Student: The target is the two-component response regulator ARR17 from Geobacteraceae: MKSVKILLVEDNPDDEFLTTRILCKLGYSAIDVVHQGGEALEYLFGEETHNYSTAIPIKKPDVILLDMRMPLINGIEFLEAAHANLKTHEIPVIVISSSKQEKEVNRCIELGAKAFLNKPLDSIEIGRAIVDYCPNHP

The starting minibinder is: MSRRERRKERRRKILRILFRAALKDNKIFAKLFREAKSAGAPPEIQDFFEQLAGRAAALMLRFARKMRQ

Modelled complex:
Amino acid sequence: MKSVKILLVEDNPDDEFLTTRILCKLGYSAIDVVHQGGEALEYLFGEETHNYSTAIPIKKPDVILLDMRMPLINGIEFLEAAHANLKTHEIPVIVISSSKQEKEVNRCIELGAKAFLNKPLDSIEIGRAIVDYCPNHP
Amino acid sequence: MSRRERRKERRRKILRILFRAALKDNKIFAKLFREAKSAGAPPEIQDFFEQLAGRAAALMLRFARKMRQ
């Protein structure tokens, strides 16, 4: 089993199941799942609002797998927040999307995404992306 | 769409506007903090921008949480 800590941000239960299954087959067991961009921000920044400027993330994943289409707070808004934040901009983000629009891909890269993967997920592509971009990957 | 659902959607629209404003402020102050740190500015100036970025991030999270309610 691999020790890499993965945060999966995915609101669709079918896609969550499929992605988690692929990750488990690749040997990843430390997988936390959140279902909205706001939940992802709370996961990273915690719930402490009074001392937020000095807050260290309560949990710091080694990689974030981010779905772009989510209700309320979408993937672009999440990327903007994570890219701007002093404690989280170093965490690699791998975007997963059904979109093939070059404009959206370019925006994600501009906001610091390390890779953009299309659904349906290929286990080889996602495995390679995690290995390439996770700083503590053995 | 029911009257209750229309009120909830209008509330979410307002909260999204506020969320985006707080996100914009967070981006500005985080950038200013990084620039001040890189330039070797006095710690007081660095702390000032870091605190502003943190306050904006706290508002951002509060508005995001309220949208789920």

All structures and binding outcomes here come from computation rather than measurement.

In the first trial, how does the binder substitution G54N fare against the starting design?

Tutor: About equally, by prediction. G54, in the binder's second helix, only grazes target Y52, and asparagine finds no steady partner. Binder R34 also loses a hydrogen bond, and A58 its packing. The start remains the running best.

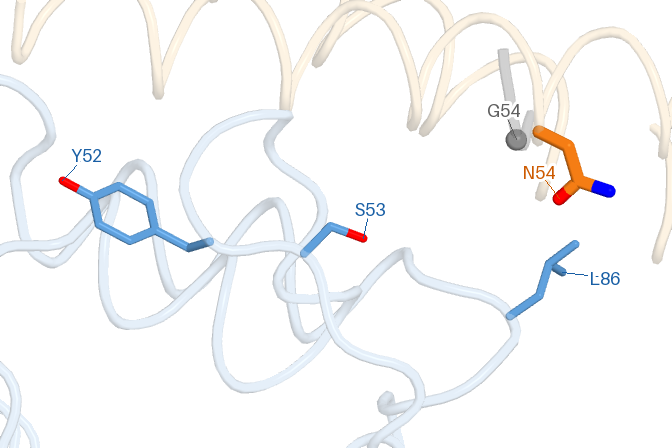
G54N is shown with the old residue gray, the new one orange, and target Y52, S53 and L86 blue. The close-ups each come from a single predicted structure, whose polar contacts are dashed; the text follows the consensus of the predictions, so the two can differ.

Student: Is the R20K variant a weaker or stronger partner?

Tutor: Neither, the predictions suggest. Lysine preserves this first-helix position's salt bridge to target E77, so either positive side chain seems adequate, although binder K27 loses its bridge to target E80. R20 stays.

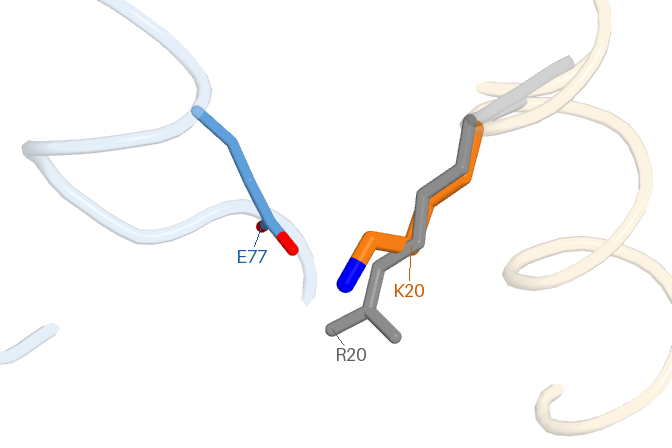
R20K is shown beside target E77.

Student: Would R65Q bind less well than the running best?

Tutor: Yes, it is predicted to. R65, in the second helix, forms a salt bridge with target E42, which neutral glutamine cannot do. The variant has no reliable modelled placement, so that explanation is an inference.

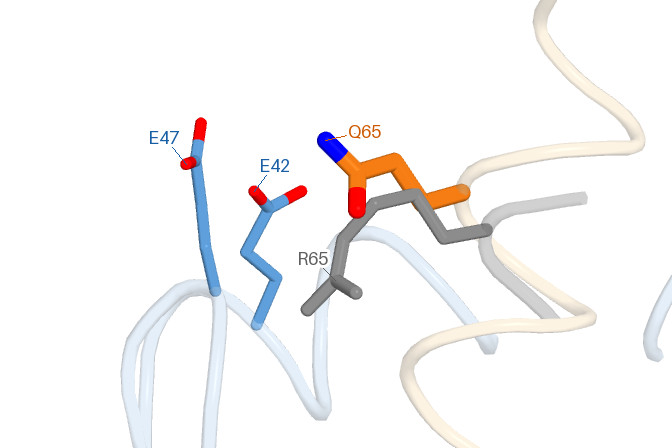
R65Q is shown with target E42 and E47.

Student: For Q51N, which way does binding move?

Tutor: No real change is predicted. Neither amide makes steady contact with the target from this second-helix position. Binder K27 again loses its salt bridge, apparently at little cost. Q51 stays.

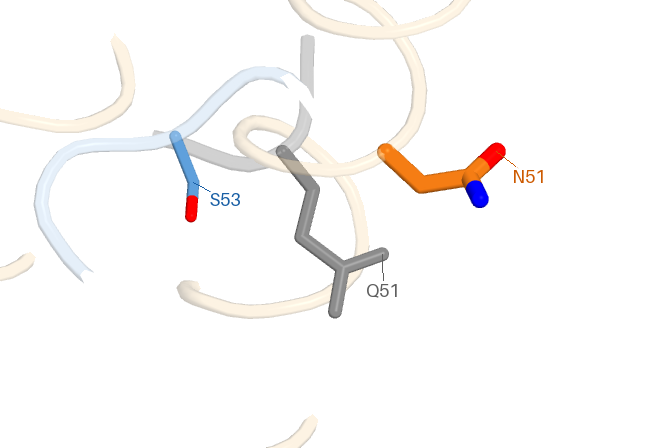
Q51N is shown near target S53.

Student: Do A57L and A58V together make a better binder?

Tutor: Yes, a far better one by prediction, and the new running best. The binder's alanines rested against target Y52 and T49, respectively. Now L57 meets target F45, which binder L61 leaves, while V58 has no steady contact. Binder A30 also replaces K27 against target A84. Leucine covering an aromatic ring plausibly explains the gain, but neither substitution is tested alone.

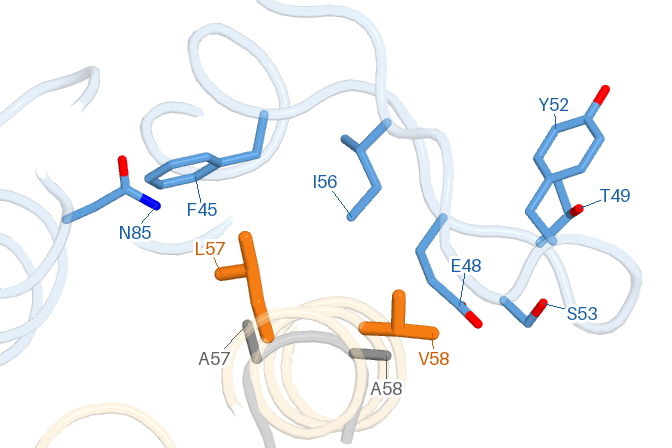
A57L and A58V are shown with target residues including F45, T49 and Y52.

Student: How does R55E fare against that new running best?

Tutor: About equally in the predictions, and it is not kept. The arginine has no steady target contact and glutamate merely brushes target Y52, which may be why reversing the charge matters little.

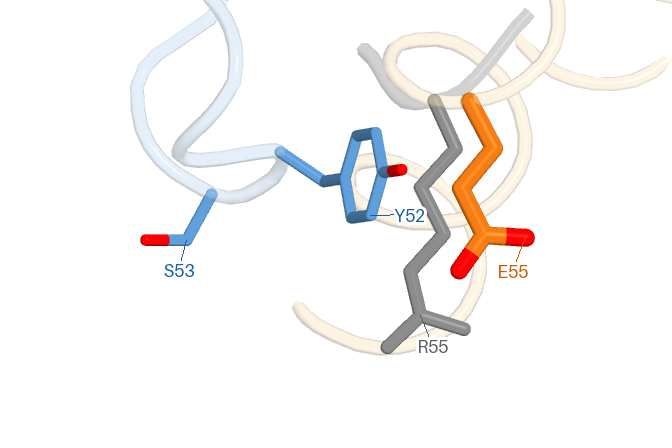
R55E is shown with target Y52 and S53.

Student: Is the L57K variant weaker or stronger?

Tutor: Far weaker, by prediction, with no dependable bound arrangement. Leucine lay against target F45, and a charged lysine probably suits that nonpolar surface poorly.

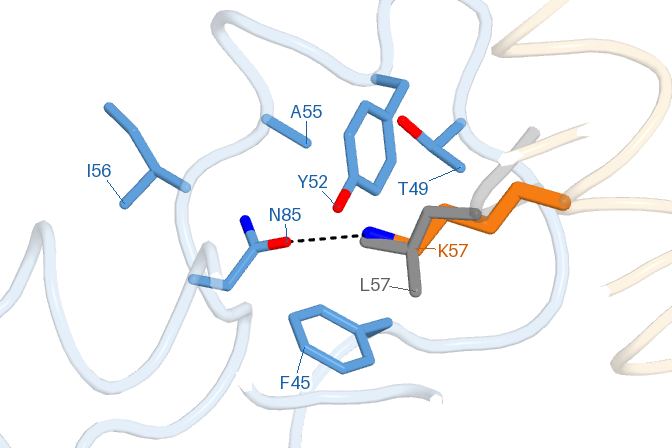
L57K is shown with target residues including F45, Y52 and I56.

Student: Would G54N, now added to L57 and V58, bind less well than the running best?

Tutor: No, it is expected to bind better, and it is carried forward. Glycine has no steady contact here, whereas asparagine settles against I56 in a target loop. The same substitution was neutral earlier, so the neighbouring changes may have brought that loop within reach.

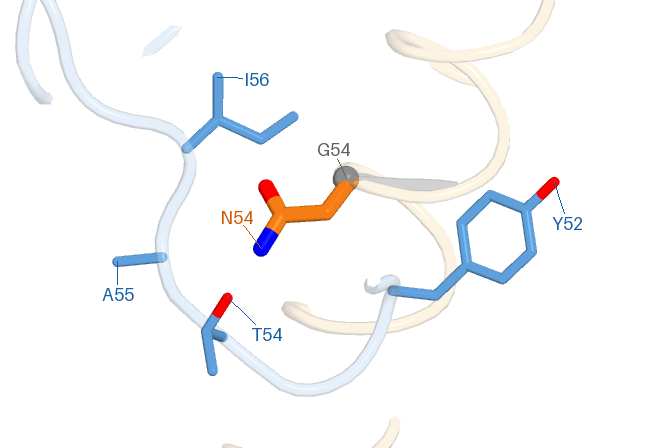
G54N is shown with target Y52, T54, A55 and I56.

Student: For F19A with L57M, what is the direction of any change?

Tutor: Sharply downward in predicted binding, and the variant cannot be placed reliably. Binder F19 spanned target L41, I73 and E77, while L57 touched target F45 and I56. Alanine removes a broad hydrophobic ring, and methionine is more flexible than leucine. Either could hurt, and their effects cannot be separated.

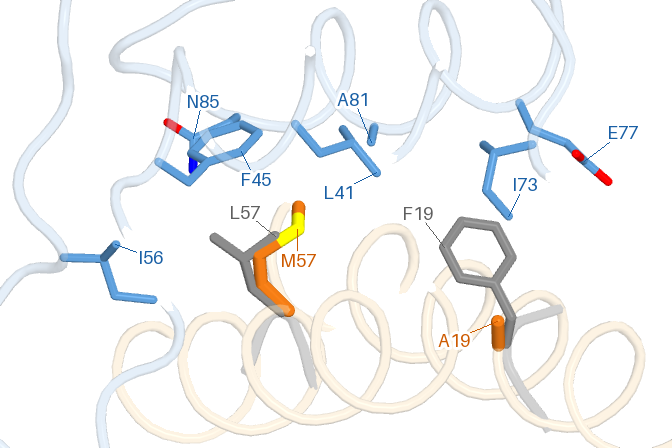
F19A and L57M are overlaid on the earlier design's pose, with target residues including L41, F45, I56 and I73.

Student: Does R65D make this a better binder?

Tutor: No, a worse one is predicted. In the running best, R65 pairs with target E42 and E48. Aspartate holds neither, and binder R62 loses its bridge to E48 too. Together with R65Q, this suggests that the acidic patch favors a positive partner.

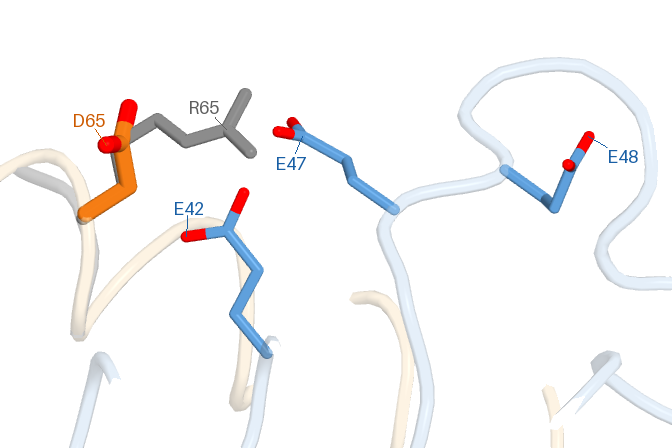
R65D is shown with target E42, E47 and E48.

Student: How does L61F compare with the running best?

Tutor: It fares far worse in the predictions. Leucine fits against target L41, E42 and E48, while phenylalanine contacts L41 and F45. Binder R62 loses target E48, and binder R55 loses target Y52. The ring is still hydrophobic, but its bulk may shift the second helix.

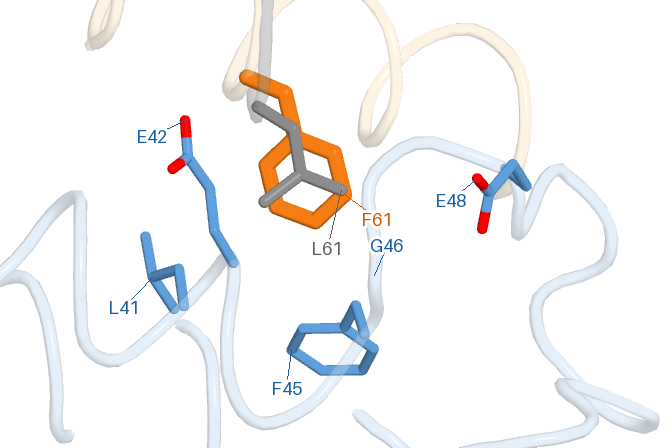
L61F is shown with target residues including L41, E42, F45 and E48.

Student: Is the L23F variant a weaker or stronger partner?

Tutor: Much weaker, as modelled. L23, in the first helix, nestles against target E77, E80 and A81. Phenylalanine keeps E80 and A81, but binder F19 loses contact with target E77, and binder K27 loses its bridge to E80. K27 also leaves the similarly charged target R107, evidently without compensating. The ring may be too large for this spot.

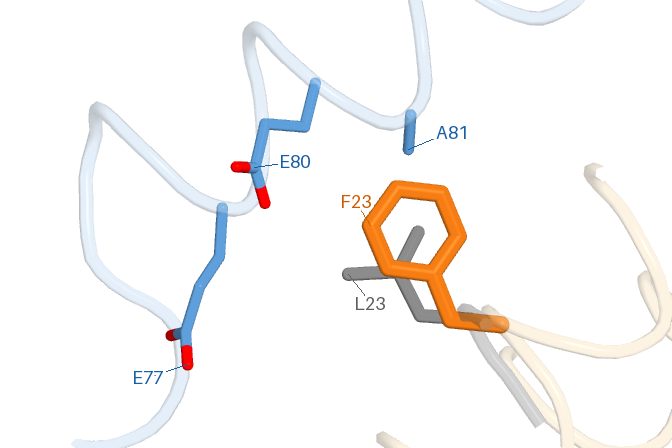
L23F is shown with target E77, E80 and A81.

Student: Would R16Y with R65S bind less well?

Tutor: Yes, far less well by prediction. Binder R16 hydrogen-bonds to the backbone of target L72 and forms a salt bridge with E77. Tyrosine touches and hydrogen-bonds to E77, but gives up the charge pairing and the backbone bond. Serine only skims target E42, where R65 bridged E42 and E48. Both remove positive charge facing acidic residues, so neither can take the blame alone.

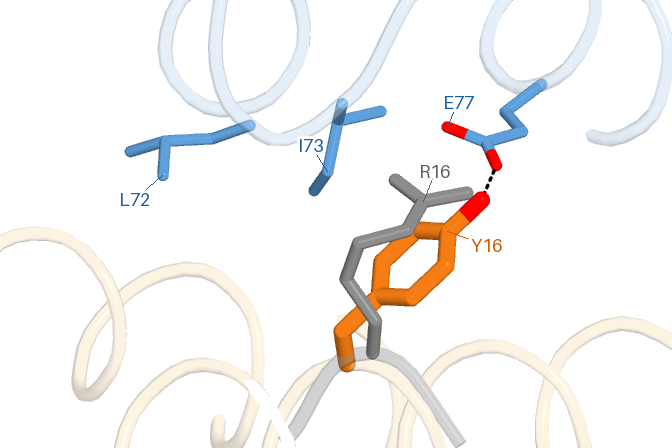
R16Y is shown with target L72, I73 and E77.

Student: For L23R, which way does binding go?

Tutor: Predicted binding falls steeply. Arginine gains salt bridges to target E77 and E80, but loses leucine's packing against E80 and A81. Taken with L23F, this suggests that a snug aliphatic fit matters more here than complementary charge.

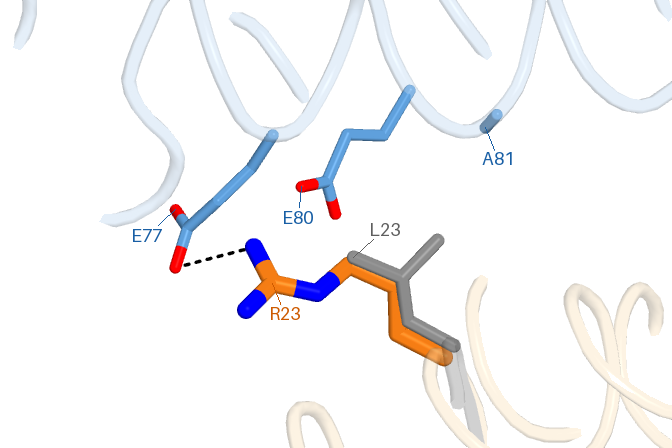
L23R is shown with target E77, E80 and A81.

Student: Does A30N make this a better binder?

Tutor: Yes, by prediction, and it becomes the running best. Both alanine and asparagine lean on target A84 from the first helix, so the contacts do not explain the improvement.

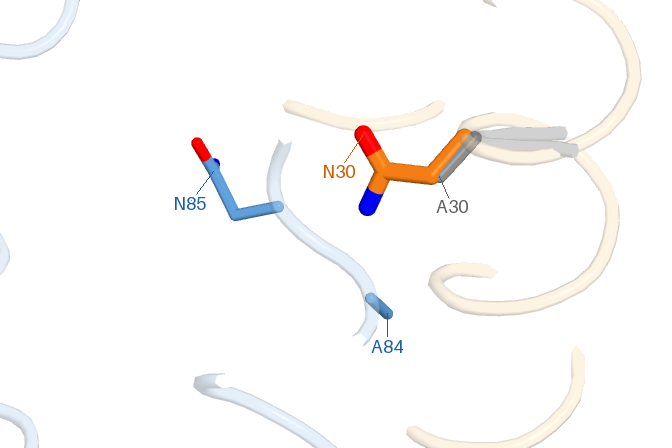
A30N is shown with target A84 and N85.

Student: How does K37E with A64H fare?

Tutor: Far worse, the predictions say. Binder K37 had no steady contact, and glutamate just reaches target L86. Binder A64 lightly touched target G38 and I73, whereas histidine presses on G38 and E42, and binder R68 loses its packing against target Q36 and E39. Crowding by histidine is plausible, but the charge reversal could also contribute.

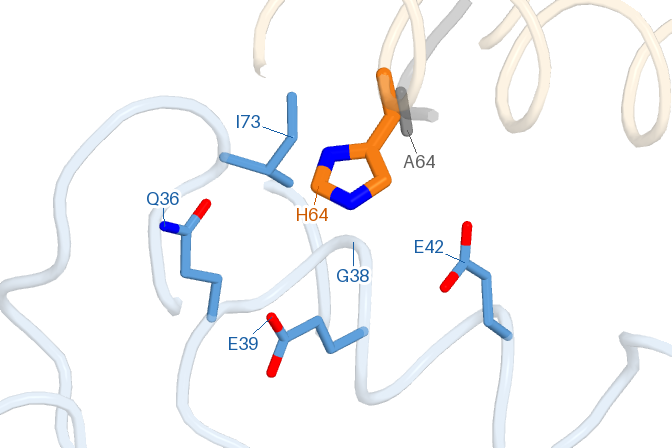
A64H is shown with target Q36, G38, E39, E42 and I73.

Student: Which design is best overall?

Tutor: The one carrying A30N, G54N, A57L and A58V, which has a confidently modelled interface and is predicted to bind far better than the start: MSRRERRKERRRKILRILFRAALKDNKIFNKLFREAKSAGAPPEIQDFFEQLANRALVLMLRFARKMRQ

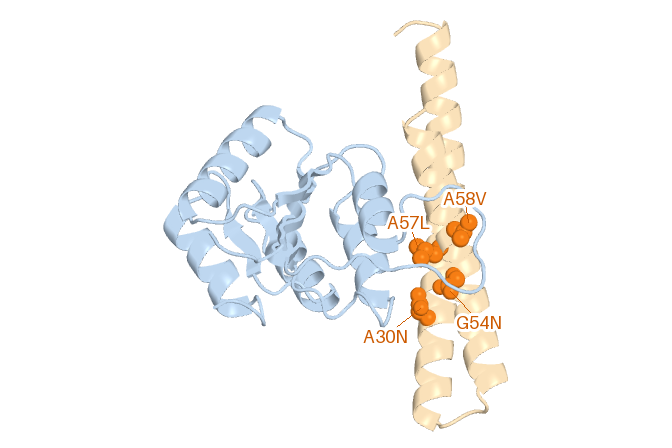
The final complex is shown with the target pale blue, the binder pale orange, and side chains that differ from the start as orange spheres.

Student: What does this target want from a binder?

Tutor: The predictions favor closely fitted hydrophobic residues flanked by positive charges. On the first helix, aromatic F19 covers target L41 and I73, and L23 fits against E77, E80 and A81. On the second, L57, introduced alongside V58, covers target F45 and I56, while L61 meets L41 and E42.

Around these, they favor binder R16 and either arginine or lysine at 20 facing target E77, with binder R65 and R68 facing target E42. Asparagine is preferred at binder position 30 and, with L57 and V58 present, at 54, where in the final design it touches target I56 and hydrogen-bonds to the backbone of target T54.

They disfavor phenylalanine at binder position 23 or 61, arginine at 23, lysine at 57, and losing the positive charge at 65. Shrinking F19, replacing R16 and enlarging A64 also look risky, though that evidence comes only from paired substitutions.